# Side-chain swaps in a minibinder against a Paenibacillus DUF3969 protein

The target was a DUF3969 family protein from Paenibacillus. Its site was a largely helical surface where methionine and isoleucine side chains lay among acidic residues and lysines.

Target sequence: MNLNIELNQSEEIQKFLCILNLGMLDSLMEGVLTFEEAHTYLYRPYIAQLLKQNSANQSIIELFEECCMLEDISDIAPEKLTETFQQKKKETLYVLKSLSTTENSMYWINKFDE

Starting sequence of the 77-residue minibinder: MNAEELLKILEKLKKSRNPLMRQFASFVKELLSEKSGGGGSSIEKIVKIFEEVFEEIINKKIKTLEEIKEKFIKYLQ

This is the structural model for those sequences.
Amino acid sequence: MNLNIELNQSEEIQKFLCILNLGMLDSLMEGVLTFEEAHTYLYRPYIAQLLKQNSANQSIIELFEECCMLEDISDIAPEKLTETFQQKKKETLYVLKSLSTTENSMYWINKFDE
Amino acid sequence: MNAEELLKILEKLKKSRNPLMRQFASFVKELLSEKSGGGGSSIEKIVKIFEEVFEEIINKKIKTLEEIKEKFIKYLQ
Repeated sequence: MNLNIELNQSEEIQKFLCILNLGMLDSLMEGVLTFEEAHTYLYRPYIAQLLKQNSANQSIIELFEECCMLEDISDIAPEKLTETFQQKKKETLYVLKSLSTTENSMYWINKFDE
Repeated sequence: MNAEELLKILEKLKKSRNPLMRQFASFVKELLSEKSGGGGSSIEKIVKIFEEVFEEIINKKIKTLEEIKEKFIKYLQ
């Protein structure tokens, strides 16, 4: 079974990434996902590079670059990790709130392929 | 934190997913190599500055390798 997600507008791509990041931050905070999984699924330096190449706002670019150091904080200053997760959630929500709604928004998920 | 602990931390940071953290780790490791004959006082300063710079990076006060280097040079003079 395959999930197909179609995103072809910068604002919708950025919204999708922000919504996904909220779920990732909560999953890490609750210990449901590992940092290795987070790095495989979302926190790749490649994501920030793609955002830069597509003229995304600096705030989301910085957010994803900074989320790539969450494991470093866990390793070096674990006592700051809870506060850092909450701060990154606030920043993610701030970015998400700032993104425009397009009049020609499309369904993100149209079908599951078997 | 002591120098042994810092060396272990630097080995982890070399694998960071964040490019600035990798650059930071490489710089501090090079600096420790240059100061290895300078005695414990210089190494203790490097450890203290490392902690301060790490804090400033995670709080977005330092964003570039150049800013990291300026912090170390200023406090080691």

All structures and binding effects described here were computed rather than measured, and they may be mistaken. Each variant was made from the running best, initially the starting design, and compared with it.

## E55P and I57E

According to the prediction, the E55P/I57E variant bound far worse than the running best. In the binder's third helix, E55 had formed a salt bridge with target K80, and I57 had rested against target M69. The variant could not be placed reliably, so its contacts were unknown. Proline may have distorted the helix, and glutamate may have suited the methionine poorly, but these effects were not separated.

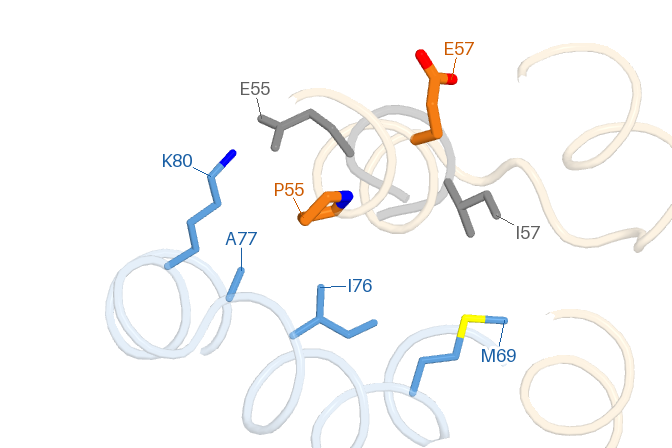
E55P and I57E near target M69, I76, A77 and K80, with old side chains in gray, new ones in orange and target residues in blue. These views use one predicted model apiece and draw its polar contacts as dashes; some don't hold up in repeat predictions, and the text doesn't count them.

## F54P

For F54P, the predicted consequence was that binding worsened greatly. In the third helix, binder F54 had spanned target D72, I73 and I76. Proline reached only target I76 and A77, the binder moved, and its loop residues R17 and N18 left target C68. Both the missing aromatic surface and proline's poor fit in a helix plausibly contributed.

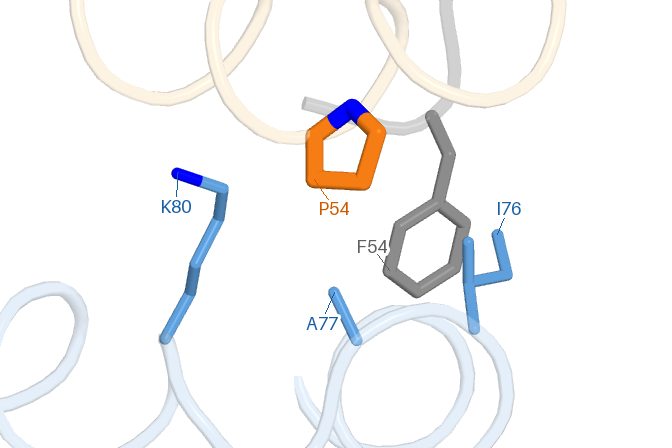
F54P near target I76, A77 and K80, with the old binder superimposed on the new pose.

## I58F

The affinity prediction for I58F was a steep decline from the running best. Binder I58, late in the third helix, had lain against target I73 and K80. No dependable arrangement emerged for the variant. Since phenylalanine is also hydrophobic, its larger, rigid ring may simply have been difficult to accommodate.

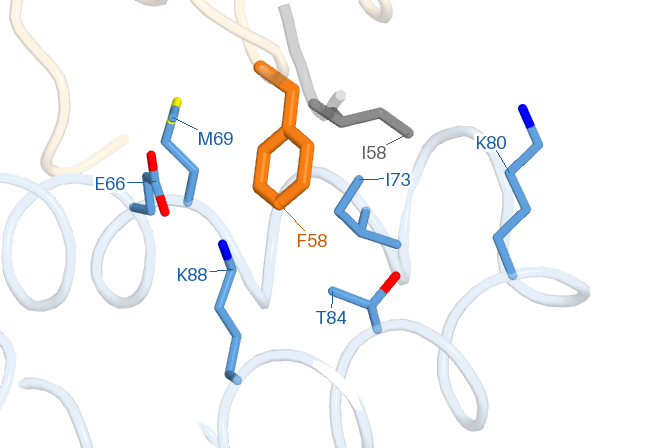
I58F among target E66, M69, I73, K80, T84 and K88.

## N18K

The N18K variant was predicted to bind much more weakly than the running best. From the loop after the first helix, binder N18 had hydrogen-bonded to the backbone of target E65 and touched target C68 and M69. Lysine retained only M69. Binder I57 also lost target M69, although binder R17 gained a hydrogen bond to target H39. The short amide probably fitted this backbone contact better than a long, charged chain.

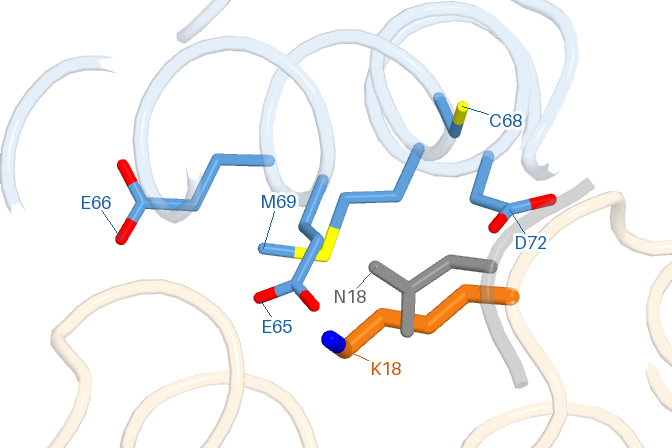
N18K beside target E65, E66, C68, M69 and D72.

## I9M, E55W and K60G

With I9M, E55W and K60G together, predicted binding improved, and all three swaps were carried forward. In the first helix, binder M9 kept isoleucine's contact with target I76. Binder W55 gave up the salt bridge to target K80 but lay against target I73, A77 and K80. In the loop beyond, binder G60 made no lasting contact, whereas lysine had paired with target E66 and E91 while sitting near the like-charged target K88.

Elsewhere, binder R17 gained a salt bridge to target E71, and binder N18 lost its backbone hydrogen bond. Wider nonpolar coverage and relief of repulsion could have outweighed the lost polar contacts, but no single swap could be credited.

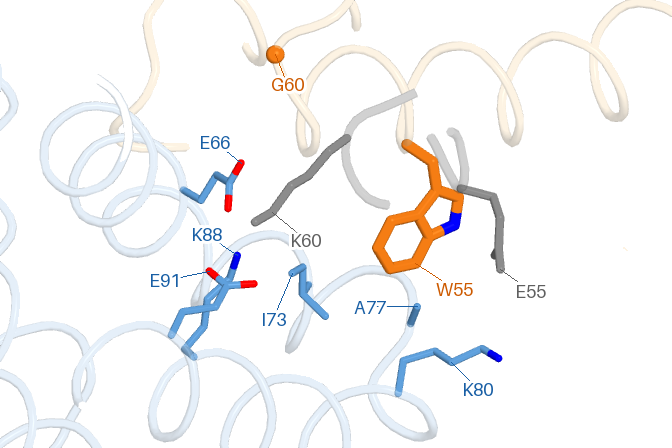
E55W and K60G with target E66, I73, A77, K80, K88 and E91.

## M9K

The computed affinity of M9K was an improvement over the running best, and the swap was kept. Binder M9 had only leaned against target I76, whereas lysine preserved that contact and added a hydrogen bond to the same residue's backbone. Binder M21 lost its contact with target D72. Lysine probably suited this position by combining a nonpolar stem with a tip that donates hydrogen bonds.

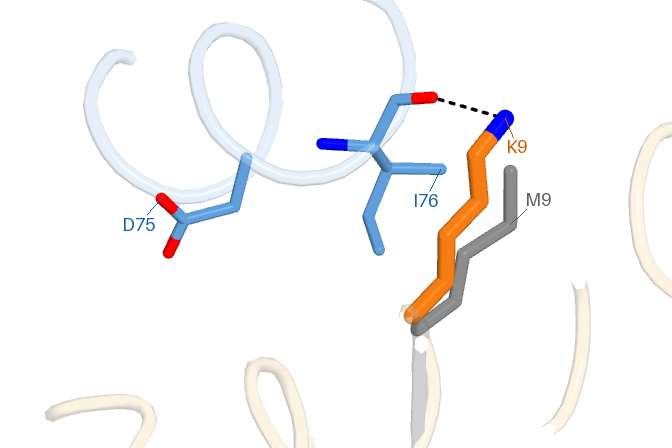
M9K beside target D75 and I76.

## F54Q

According to the prediction, F54Q bound far worse than the running best. Of the ring's target partners D72, I73 and I76, glutamine kept only I76. Binder L13 also lost target D72, and binder F50 lost target I76, although some contacts formed elsewhere. Glutamine is comfortable in helices, so the result pointed to a need for the broad hydrophobic ring itself.

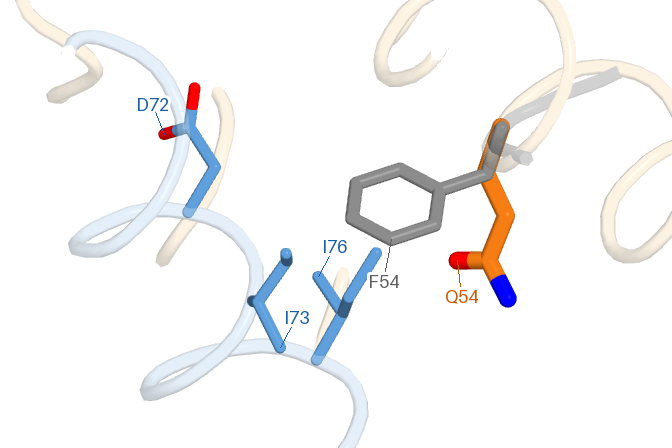
F54Q facing target D72, I73 and I76.

## F54L and I57E

For F54L with I57E, modelled binding worsened sharply. Binder L54 held target I76 but no longer reached target D72 or I73. Binder position 57 only grazed target M69 before and after. Leucine's shorter reach suggested that hydrophobicity alone was insufficient at position 54, although the added negative charge near an acidic surface may also have mattered.

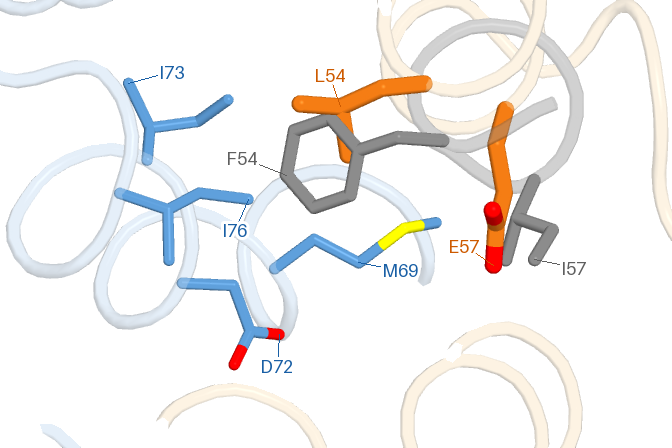
F54L and I57E with target M69, D72, I73 and I76.

## L13Y and R17H

Predicted affinity for L13Y with R17H fell far below that of the running best. In the first helix, binder L13 had covered target D72 and I76. Tyrosine kept both, added target M69 and hydrogen-bonded to D72. Binder R17 had engaged target H39 and E71, whereas histidine met target P45 and Y46.

The binder settled differently, gaining salt bridges but losing the hydrogen bonds from its K9 to target I76 and from its S16 to target D72. The bulkier tyrosine or the missing arginine could have displaced it, and the new contacts apparently did not compensate.

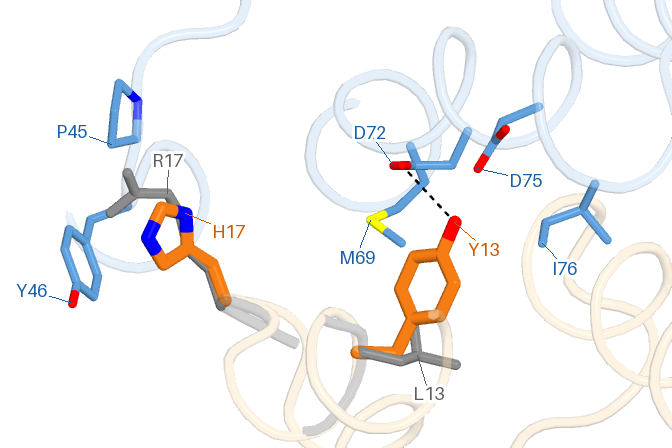
L13Y and R17H with target P45, Y46, M69, D72, D75 and I76, the old binder overlaid on the new pose.

## R17H, N18Q and F54L

The R17H/N18Q/F54L variant was computed to bind far worse than the running best. Binder H17 stayed against target H39 but lacked arginine's salt bridge to target E71, as expected of a shorter, mostly neutral side chain. Binder Q18 made fuller contact with target M69 than asparagine had, and binder L54 again reached only target I76. The losses at positions 17 and 54 were plausible causes, though neither was isolated.

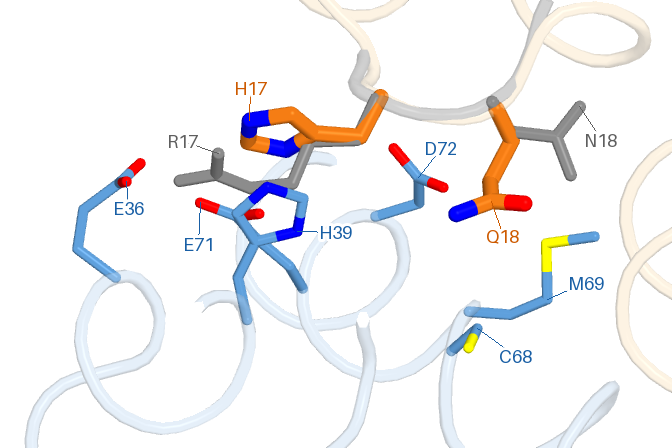
R17H and N18Q near target E36, H39, C68, M69, E71 and D72.

## W55Q and I58L

When W55Q and I58L were combined, predicted binding worsened. Binder W55 had covered target I73 and K80, but glutamine merely brushed K80, and binder F54 also lost target I73. Binder L58 preserved isoleucine's contacts with target M69 and I73. Reduced nonpolar coverage from position 55 was therefore the likelier explanation, though leucine's different shape could not be excluded.

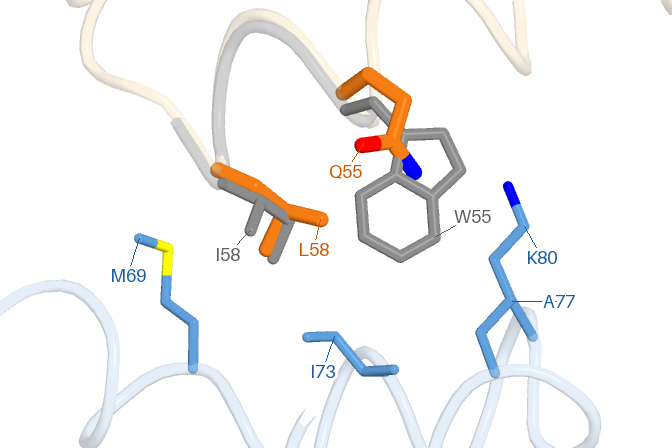
W55Q and I58L with target M69, I73, A77 and K80.

## W55M and I58A

The affinity prediction for W55M with I58A was an improvement over the running best, and both swaps were adopted. Binder M55 maintained tryptophan's contacts with target I73 and K80. Binder A58 kept target I73 while giving up target M69, and binder F54 extended to target A77. A flexible hydrophobic chain beside a small one may have let the helix seat more comfortably, but their separate contributions were unresolved.

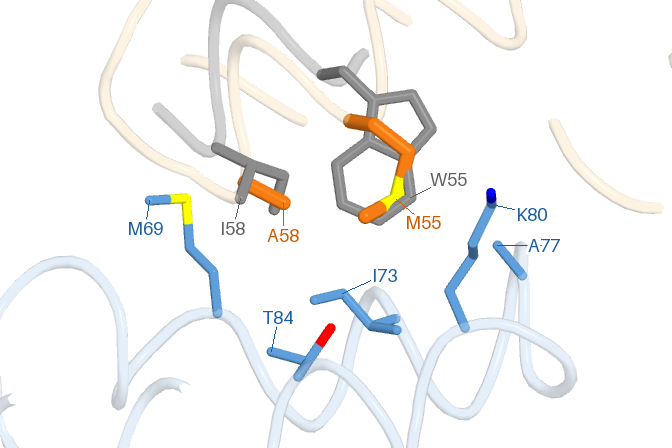
W55M and I58A with target M69, I73, A77, K80 and T84.

## N59M

According to the prediction, N59M bound about as well as the running best, and it was not retained. At the end of the third helix, binder N59 had only skimmed target E66 and K88. Methionine lay against K88, while binder R17 lost a hydrogen bond to target H39. The changes may have offset each other, or this peripheral contact may have mattered little.

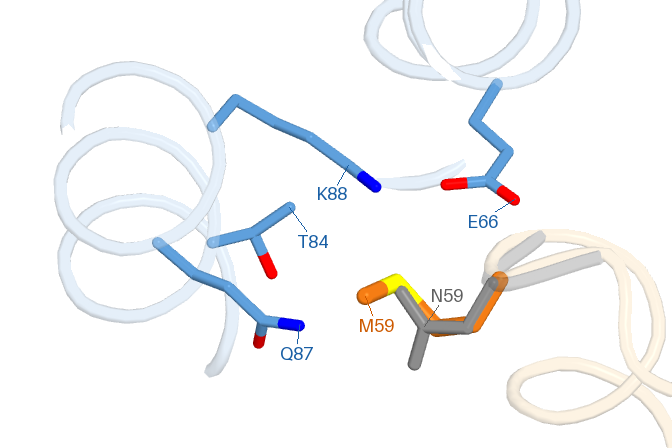
N59M near target E66, T84, Q87 and K88.

## F54P alongside M55 and A58

With F54P introduced into the updated running best, computed binding worsened. Binder F54 had by then contacted target D72, I73, I76 and A77, of which proline retained only I76. The decline was less severe than in the starting design, a difference the contacts did not explain, but it again suggested a preference for the ring.

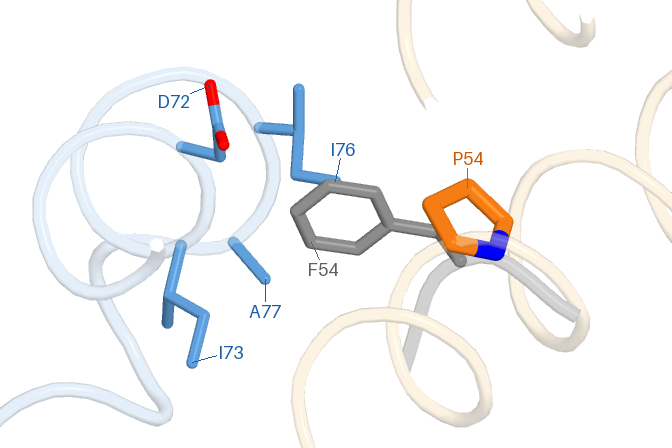
F54P facing target D72, I73, I76 and A77.

## K9V, L13D and N59D

Expected affinity for K9V, L13D and N59D together showed a large decline from the running best. Binder V9 touched target D75 and I76 but could not supply lysine's hydrogen bond. Binder D13 lost leucine's hold on target D72 and I76, and binder D59 remained marginal near target E66. The binder shifted, forming new salt bridges while its S16 and R17 lost polar contacts. Aspartate beside target D72 was plausibly repulsive, though any of the swaps could have contributed.

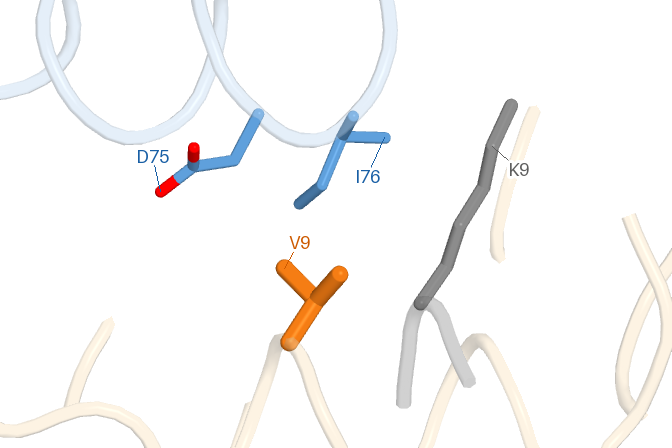
K9V beside target D75 and I76.

## R17F

The R17F variant was predicted to bind worse than the running best. Binder R17 had formed salt bridges with target E36 and E71, and had both lain against and hydrogen-bonded to target H39. Phenylalanine touched target H39 and P45 but could make none of those polar links. This isolated swap suggested that the acidic patch favored charge and hydrogen bonding over aromatic contact alone.

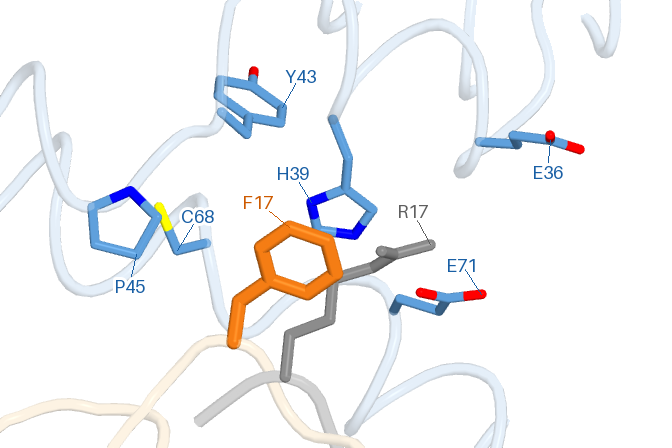
R17F among target E36, H39, Y43, P45, C68 and E71.

## The design with I9K, E55M, I58A and K60G

The best design overall carried I9K, E55M, I58A and K60G. It was predicted to bind far better than the starting design, and its interface was modelled with confidence.

Final sequence: MNAEELLKKLEKLKKSRNPLMRQFASFVKELLSEKSGGGGSSIEKIVKIFEEVFMEIANGKIKTLEEIKEKFIKYLQ

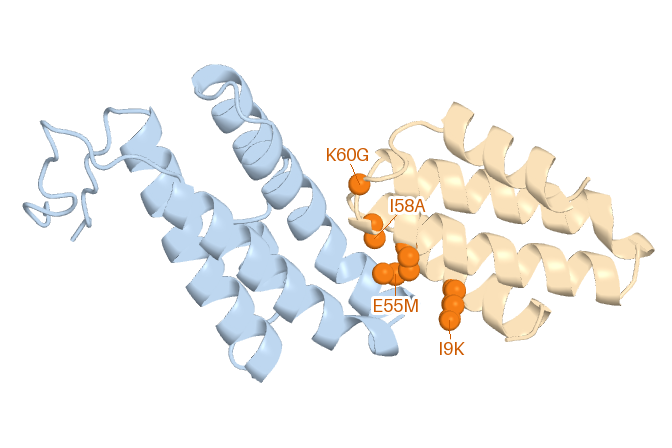
The final complex, with the target in pale blue, the binder in pale orange and side chains that differ from the start as orange spheres.

## What the predictions favored

The predictions favored hydrophobic coverage of target I73, I76 and A77. Binder F54 was central, supported by L13 and F50, and every variant replacing it fared worse. Methionine or tryptophan at binder position 55 reached target I73 and K80, with methionine paired with a small alanine at 58 faring best.

Around this core, the favored binder offered well-placed polar groups: K9 to the backbone of target I76, S16 to target D72, R17 to target E36, H39 and E71, and K63 to target E62. Binder position 60 needed no side chain in this design, and added contact at 59 brought no evident gain.

The predictions argued against proline or glutamine at binder position 54, phenylalanine at 58 or 17, and lysine at 18. Histidine at 17, leucine at 54, proline or glutamine at 55, glutamate at 57, and tyrosine or aspartate at 13 also warranted caution, although they appeared only alongside other swaps.